Varying a minibinder against a bacterial cysteine methyltransferase

The target is a bacterial cysteine methyltransferase, or possibly one domain of it: METTEAHTLYDRIYAVVRQIPHRQVATYGQIAAIVGNCTARVVGFAMAAVPAGTDIPWHRVLNSQGKVSDRRGGDGSIRQRHRLEDEGVHFDPHGRVDFYSVGWDGTAEEGPSA

Its binding site combines a largely nonpolar surface, exposed backbone and several arginines. The starting design is an 89-residue minibinder: SIPKLNEGSVSMFMNQLEDVVDASQGGEEIPADELRLFLRPFGLSEADVAEFKRLIDAVRAAPGSPQALRDAEAYVEELVARVERAQAQ

Backbone model:
């Protein structure tokens, strides 16, 4: 059974991730810094645990190299890249996004997402 | 039973397990509380948390040990297989 502390932390991470705008991306470390008292590793744990049927945009969170990485070449990295490409995010020939062009600055948009 | 997870979850779960093993080999201590945060949403028990913690601590204590690394990687494979089976139901 999940602890109350674990449930609350993941909810805070998901709330920050929901603020990443369409066609923009953030790193695990960036999300951790915004959440506070949280490591990039724990953000990664939370992304793996995103429930089916939610609108949490886990696909917009990448490693610091701007890559979607799958150690075993499974469908996860292909699906993440495909979702980002459908949003208009471009990957270079090395499989990296350009953070200067699509990186989220960490500020919440005013309006419907708030 | 565990809740249904998103379509990339098993792949990301495995990547995160491997990242934990790699971090431990590099000398980082991963607290049991962080492992609990990680493993419990996938339906894994406190015994699973304790066993993975034991294995990665052995890797950290002996980063050049092929035995410690093989034991940890074998357990990673076991955990992934259990989660895959649970999600396939």
């Amino acid at each position: 059974m999940e602890t109350t502390e674990a449930h609350t932390l993941y909810d805070r991470i998901y709330a920050v991730v929901r603020q990443i705008p369409h066609r923009q991306v953030a790193t695990y470390g960036q999300i951790a810094a915004i959440v506070g008292n949280c490591t990039a590793r724990v953000v990664g744990f939370a992304m793996a645990a995103v429930p089916a049927g939610t609108d949490i945009p886990w696909h917009r969170v990448l490693n610091s190299q701007g890559k979607v990485s799958d150690r075993r070449g499974g469908d996860g990295s292909i699906r993440q890249r495909h979702r980002l490409e459908d949003e208009g995010v471009h990957f270079d020939p090395h499989g990296r996004v350009d953070f200067y062009s699509v990186g989220w600055d960490g500020t919440a948009e005013e309006g419907p997402s708030a | 039973s565990i809740p249904k997870l998103n379509e990339g979850s098993v792949s990301m779960f495995m990547n995160q397990l491997e990242d934990v093993v790699d971090a431990s080999q590099g000398g980082e201590e991963i607290p049991a509380d962080e492992l609990r945060l990680f493993l419990r949403p996938f339906g894994l028990s406190e015994a699973d948390v304790a066993e993975f913690k034991r294995l990665i601590d052995a890797v950290r204590a002996a980063p050049g040990s092929p035995q410690a690394l093989r034991d940890a990687e074998a357990y990673v494979e076991e955990l992934v297989a259990r989660v895959e089976r649970a999600q396939a139901q």

On the target, F45, M47, A48, A49 and W58 form the main nonpolar patch, the loop from V50 to A52 offers backbone hydrogen bonds, and R41, R71, R72, R79 and R83 supply positive charge. The binder meets them mostly with its opening loop and first two helices. All structures and binding outcomes here are computed estimates, presumably reasonable but never measured. Each step makes its replacements in the running best and is compared with it.

Is M14E predicted to be an improvement on the starting design? No, the two are roughly equal. M14, in the binder's first helix, rests against target R72. Glutamate could in principle pair with that arginine, but it hardly reaches it, and binder N15 loses its hydrogen bonds to the backbone of target S69 and R71. The start remains the running best.

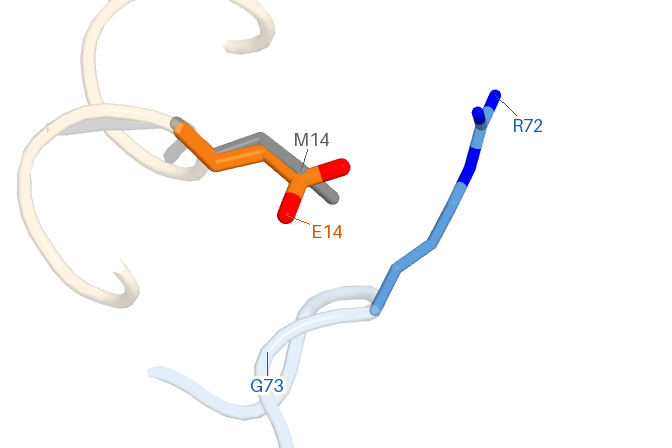
M14E beside target R72 and G73, with the old side chain gray, the new one orange and target residues blue. Dashes in these pictures mark polar contacts in a single prediction; the text counts only contacts that most of the models share.

Which direction does binding move with E7P? Nowhere; the prediction stays flat. In the binder's opening loop, E7 lies against target R79 and forms a salt bridge with R83. Proline keeps only the R79 contact. Binder N6 trades its packing against target W58 for a hydrogen bond to the P51 backbone, and binder N15 loses its bonds to the target backbone. The salt bridge appears dispensable here, though E7 stays.

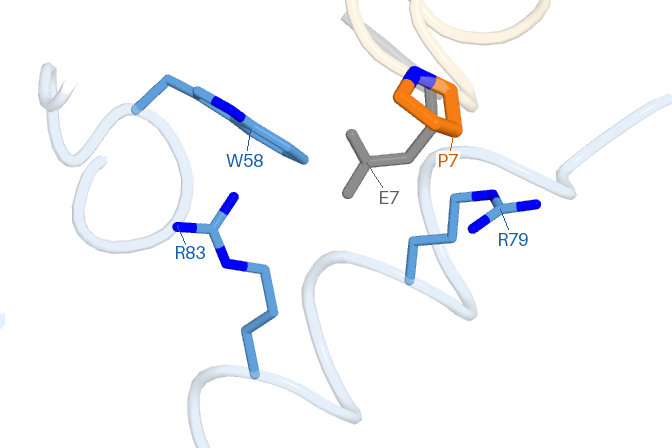
E7P with target W58, R79 and R83.

Can E18D/E77D be regarded as beneficial for engagement of the target? Yes, it is predicted to be beneficial, and it becomes the running best. Binder positions 18, in the first helix, and 77, in the fourth, both keep their salt bridges to target R72 with side chains one carbon shorter. D18 also lies against R72 as well as R71. Shorter acids may hold this arginine more snugly, but neither replacement can be credited alone.

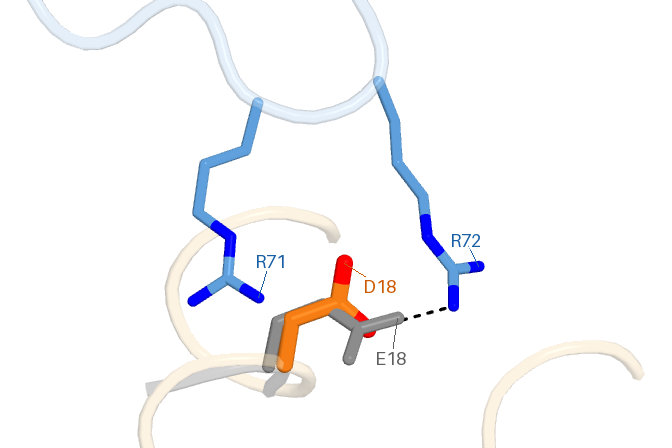
E18D with target R71 and R72.

Would you keep the M14R variant or drop it? Drop it; predicted binding suffers. Where methionine offered target R72 a neutral surface, arginine brings a like charge close, and repulsion in this arrangement is a plausible cause. Binder N15 also gains a hydrogen bond to target D70 while losing its packing against R71.

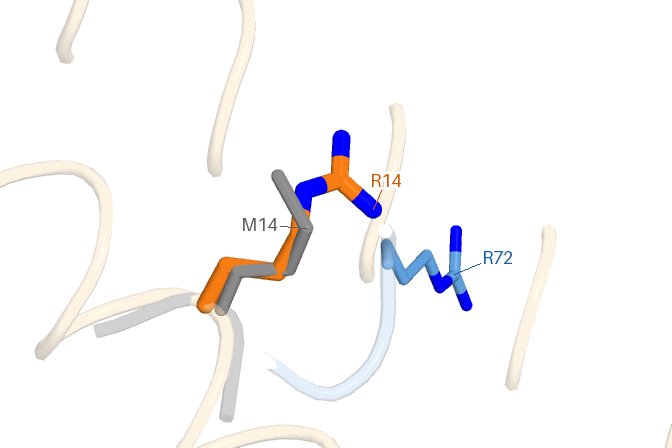
M14R with target R72.

What consequence would you predict for Q16N? Probably stronger engagement, and the replacement is carried forward. Q16, in the binder's first helix, sits against target G44 and F45. Asparagine keeps the F45 contact and forms a hydrogen bond with the G44 backbone. The shorter side chain seems to put the same amide group at a more useful distance.

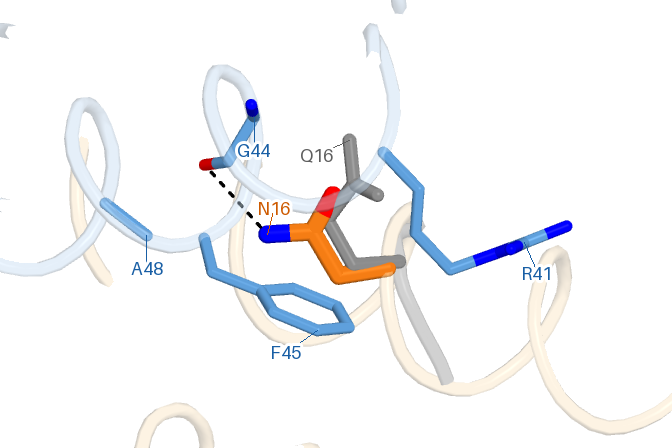
Q16N with target R41, G44, F45 and A48.

Would D19Y/V76D be a gain or a loss for binding? A large predicted loss. In the binder's first helix, D19 forms a salt bridge with target R71, whereas tyrosine leans on target R41 instead. In the fourth helix, V76 only grazes target R72, and aspartate forms a salt bridge with it. Losing the R71 pairing, fitting in a bulky ring or placing aspartate in a helix could each be costly, but this step cannot separate them. Neither replacement is kept.

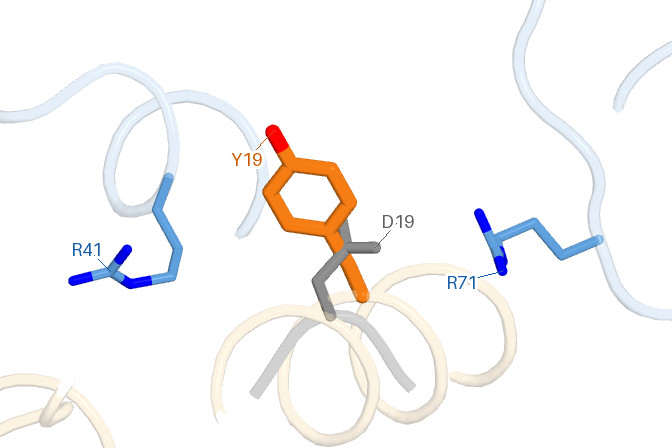
D19Y with target R41 and R71.

Is the N6H variant predicted to improve on the running best? Yes, and it takes over that role. In the running best, binder N6 hydrogen-bonds from the opening loop to the backbone of target M47 and V50, and nestles against V50 and W58. Histidine gives up the side-chain bond to V50 but keeps the rest, including the backbone-to-backbone bond with V50. Its ring may fit better beside W58, although the contacts alone do not explain the gain.

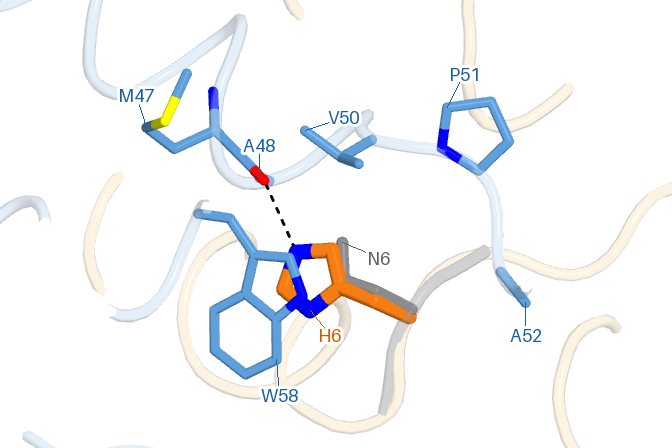
N6H with target M47, A48, V50, P51, A52 and W58.

Which way does binding move with R40F? Nowhere, according to the prediction. Neither side chain makes lasting contact with the target from this spot in the binder's second helix, which probably explains why such different chemistry is tolerated. Binder N15 loses its bond to the target S69 backbone at no evident cost. R40 stays.

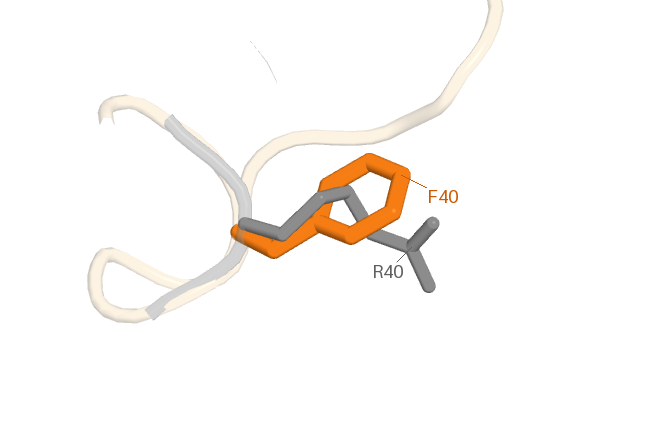
R40F, with no target residue near enough to be drawn.

Can M14R be regarded as beneficial now that the binder carries H6 and N16? No, it is predicted to be inconsequential. This time the arginine lies against target R72 much as methionine does. Binder F42 gains contact with target A49, while binder I30 loses contact with target R41. The earlier penalty therefore seems to depend on the surrounding design and on how the two arginines meet. M14 is retained.

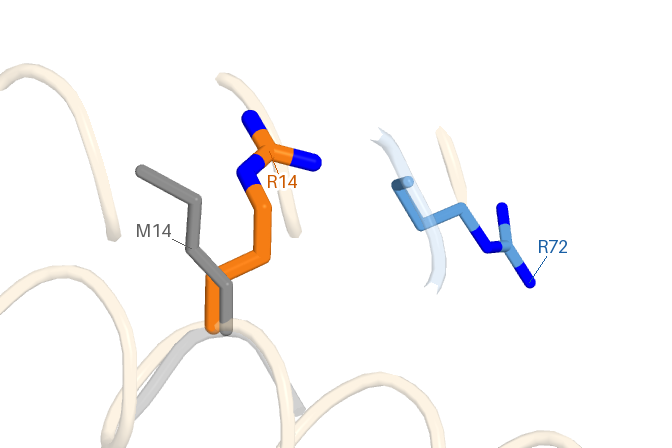
M14R beside target R72.

Would you keep D18W or drop it? Either way; predicted binding doesn't shift, so the running best keeps D18. Tryptophan gives up the salt bridge to target R72 but lies against both R71 and R72. Aromatic rings can interact favorably with arginine, which may make up for the lost charge pairing.

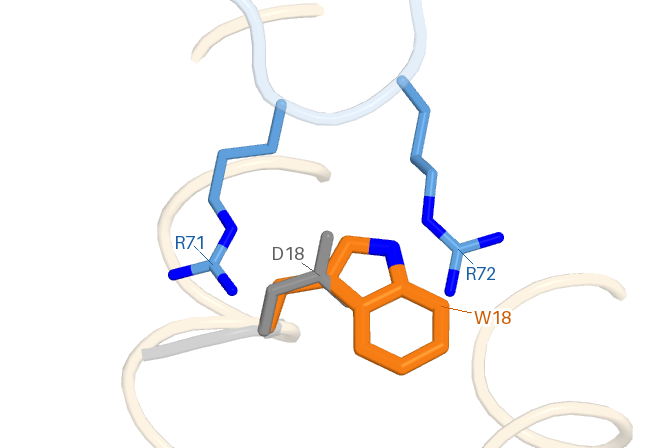
D18W with target R71 and R72.

What is the likely consequence of H6M/E7Q for target engagement? Probably far weaker engagement, and the pair is discarded. Binder H6 bonds to the backbone of target M47 and V50, while binder E7 touches target W58 and R79 and pairs with R83. The variant cannot be placed reliably on the target, so its contacts are unknown. Since proline was tolerated at position 7 in an earlier design, suspicion falls on losing histidine's polar ring, but neither replacement is tested alone.

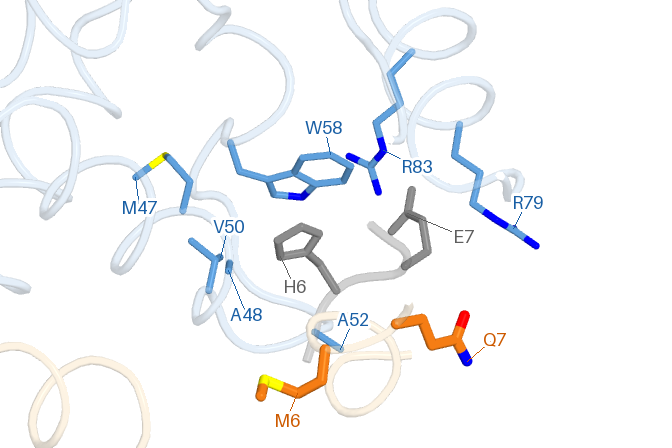
H6M/E7Q laid onto the earlier design's pose, with target M47, A48, V50, A52, W58, R79 and R83.

Would V76E be a gain or a loss? Neither one, as modelled, and V76 stays. Glutamate turns a glancing contact with target R72 into a salt bridge. That arginine already pairs with binder D18 and D77, so another acid may have little to add. The result also suggests that negative charge at position 76 does not by itself account for the D19Y/V76D loss.

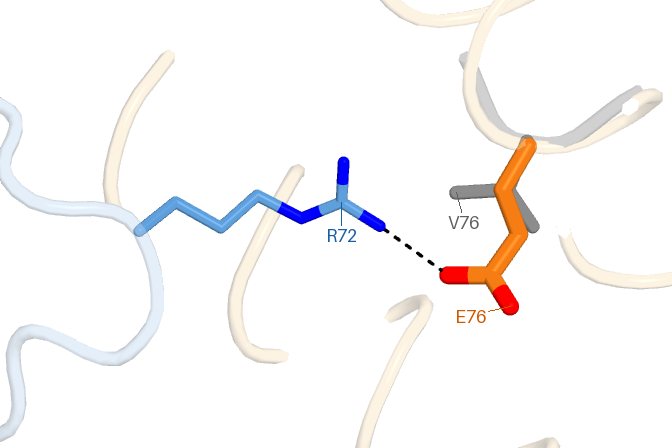
V76E with target R72.

Is L5I/D19E predicted to be an improvement on the running best? No, it is a step backward and is set aside. In the binder's opening loop, isoleucine touches target A49 just as leucine does. At position 19, the longer acid switches its salt bridge from target R71 to R41. Both variants that replace D19 lose its R71 pairing and fare worse, but each carries a second replacement, so the link is only suggestive.

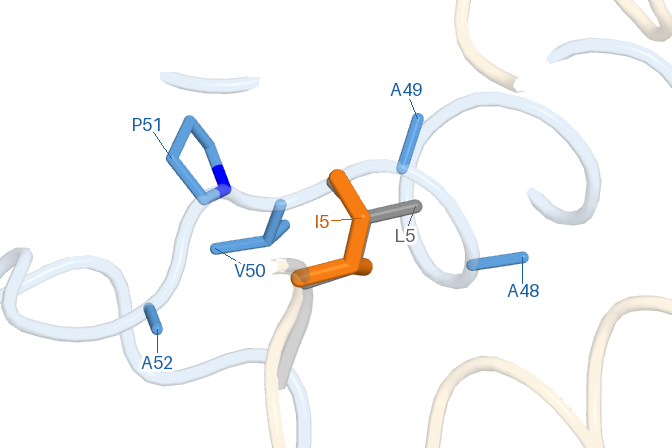
L5I with target A48, A49, V50, P51 and A52.

Which direction does binding move with G8V? Sharply downward in the prediction, so glycine stays. G8, at the start of the binder's first helix, only brushes target W58. With valine there, no trustworthy arrangement of the complex emerges. A branched side chain may not fit so near the target, or the binder's backbone may need a shape that glycine adopts more easily.

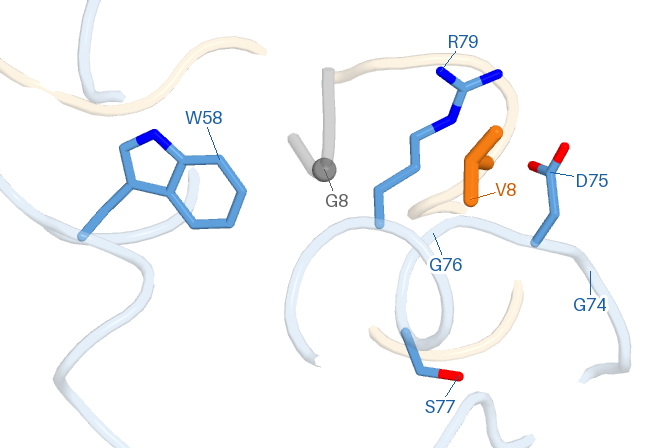
G8V laid onto the earlier design's pose, with target W58, G74, D75, G76, S77 and R79.

Can D22E be regarded as beneficial? No, it is computed to be inconsequential and is not adopted. From the binder's first helix, either acid forms a salt bridge with target R71. The long, flexible arginine can presumably accommodate the extra carbon.

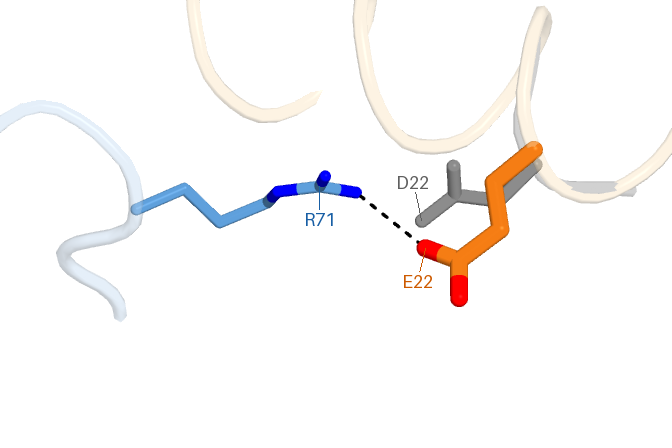
D22E with target R71.

Would you keep the D22W variant or drop it? Either way; modelled binding holds level, and D22 remains. Tryptophan replaces the salt bridge to target R71 with packing against it, and binder D19 shifts its own salt bridge from target R71 to R41. The ring may compensate, as it seems to at position 18. The pairing of D19 with R71 is thus apparently not needed in every setting.

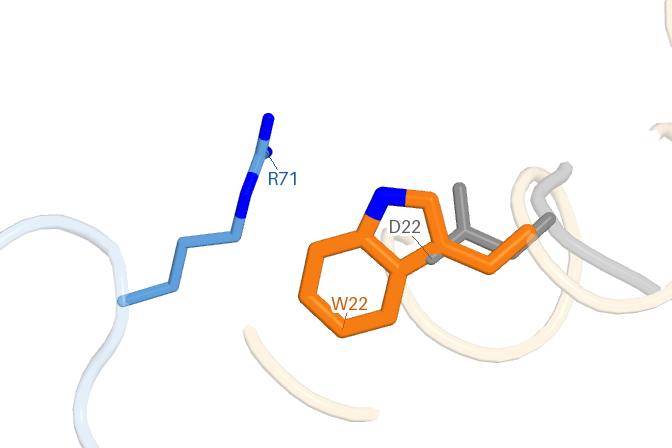
D22W with target R71.

What would you predict for engagement with K4E? Probably no change, and K4 is kept. This residue in the binder's opening loop holds target A52 through a backbone-to-backbone hydrogen bond, which survives the charge reversal although the packing against A52 is lost. The main chain appears to do the useful work here.

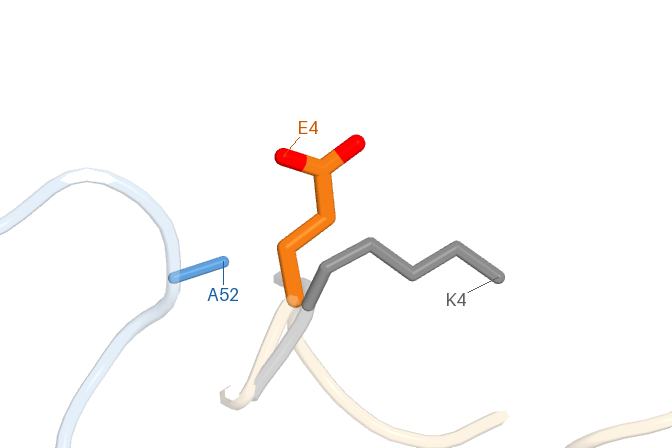
K4E with target A52.

Which design ranks best overall? The one carrying N6H/Q16N/E18D/E77D, which is predicted to bind far better than the start and has a confidently modelled interface: SIPKLHEGSVSMFMNNLDDVVDASQGGEEIPADELRLFLRPFGLSEADVAEFKRLIDAVRAAPGSPQALRDAEAYVDELVARVERAQAQ

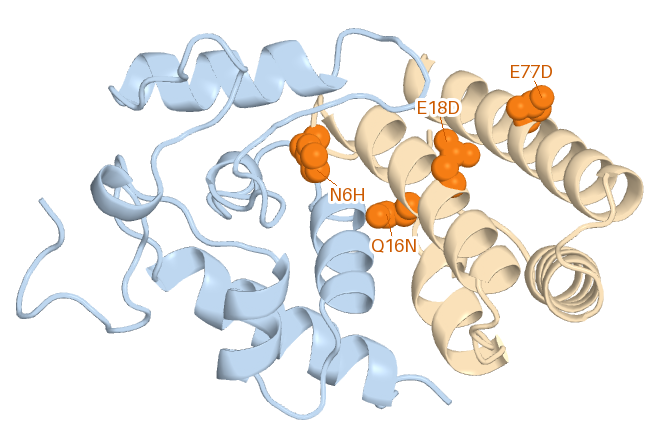
The whole final complex, with the target pale blue, the binder pale orange and side chains that differ from the start as orange spheres.

What, then, does this target want from a binder? The predictions favor nonpolar cover for its central patch, edged by well-placed hydrogen bonds. Binder M12 covers target M47, A48 and W58, binder V20 and F38 meet target F45, and binder L37 meets target A6 and Y10, though none of these binder positions is varied here. Histidine at binder position 6 and asparagine at 16 each improve predicted binding, and both combine packing with a bond to the target's backbone.

Around target R71 and R72, the predictions favor aspartates at binder positions 18 and 77, taken together, and support leaving D19 in place. Tryptophan is tolerated at 18 or 22, and an extra acid at 14 or 76 brings no gain. They argue against valine in place of G8, against the pairs H6M/E7Q, D19Y/V76D and L5I/D19E, and against arginine at binder position 14, which is neutral at best beside target R72.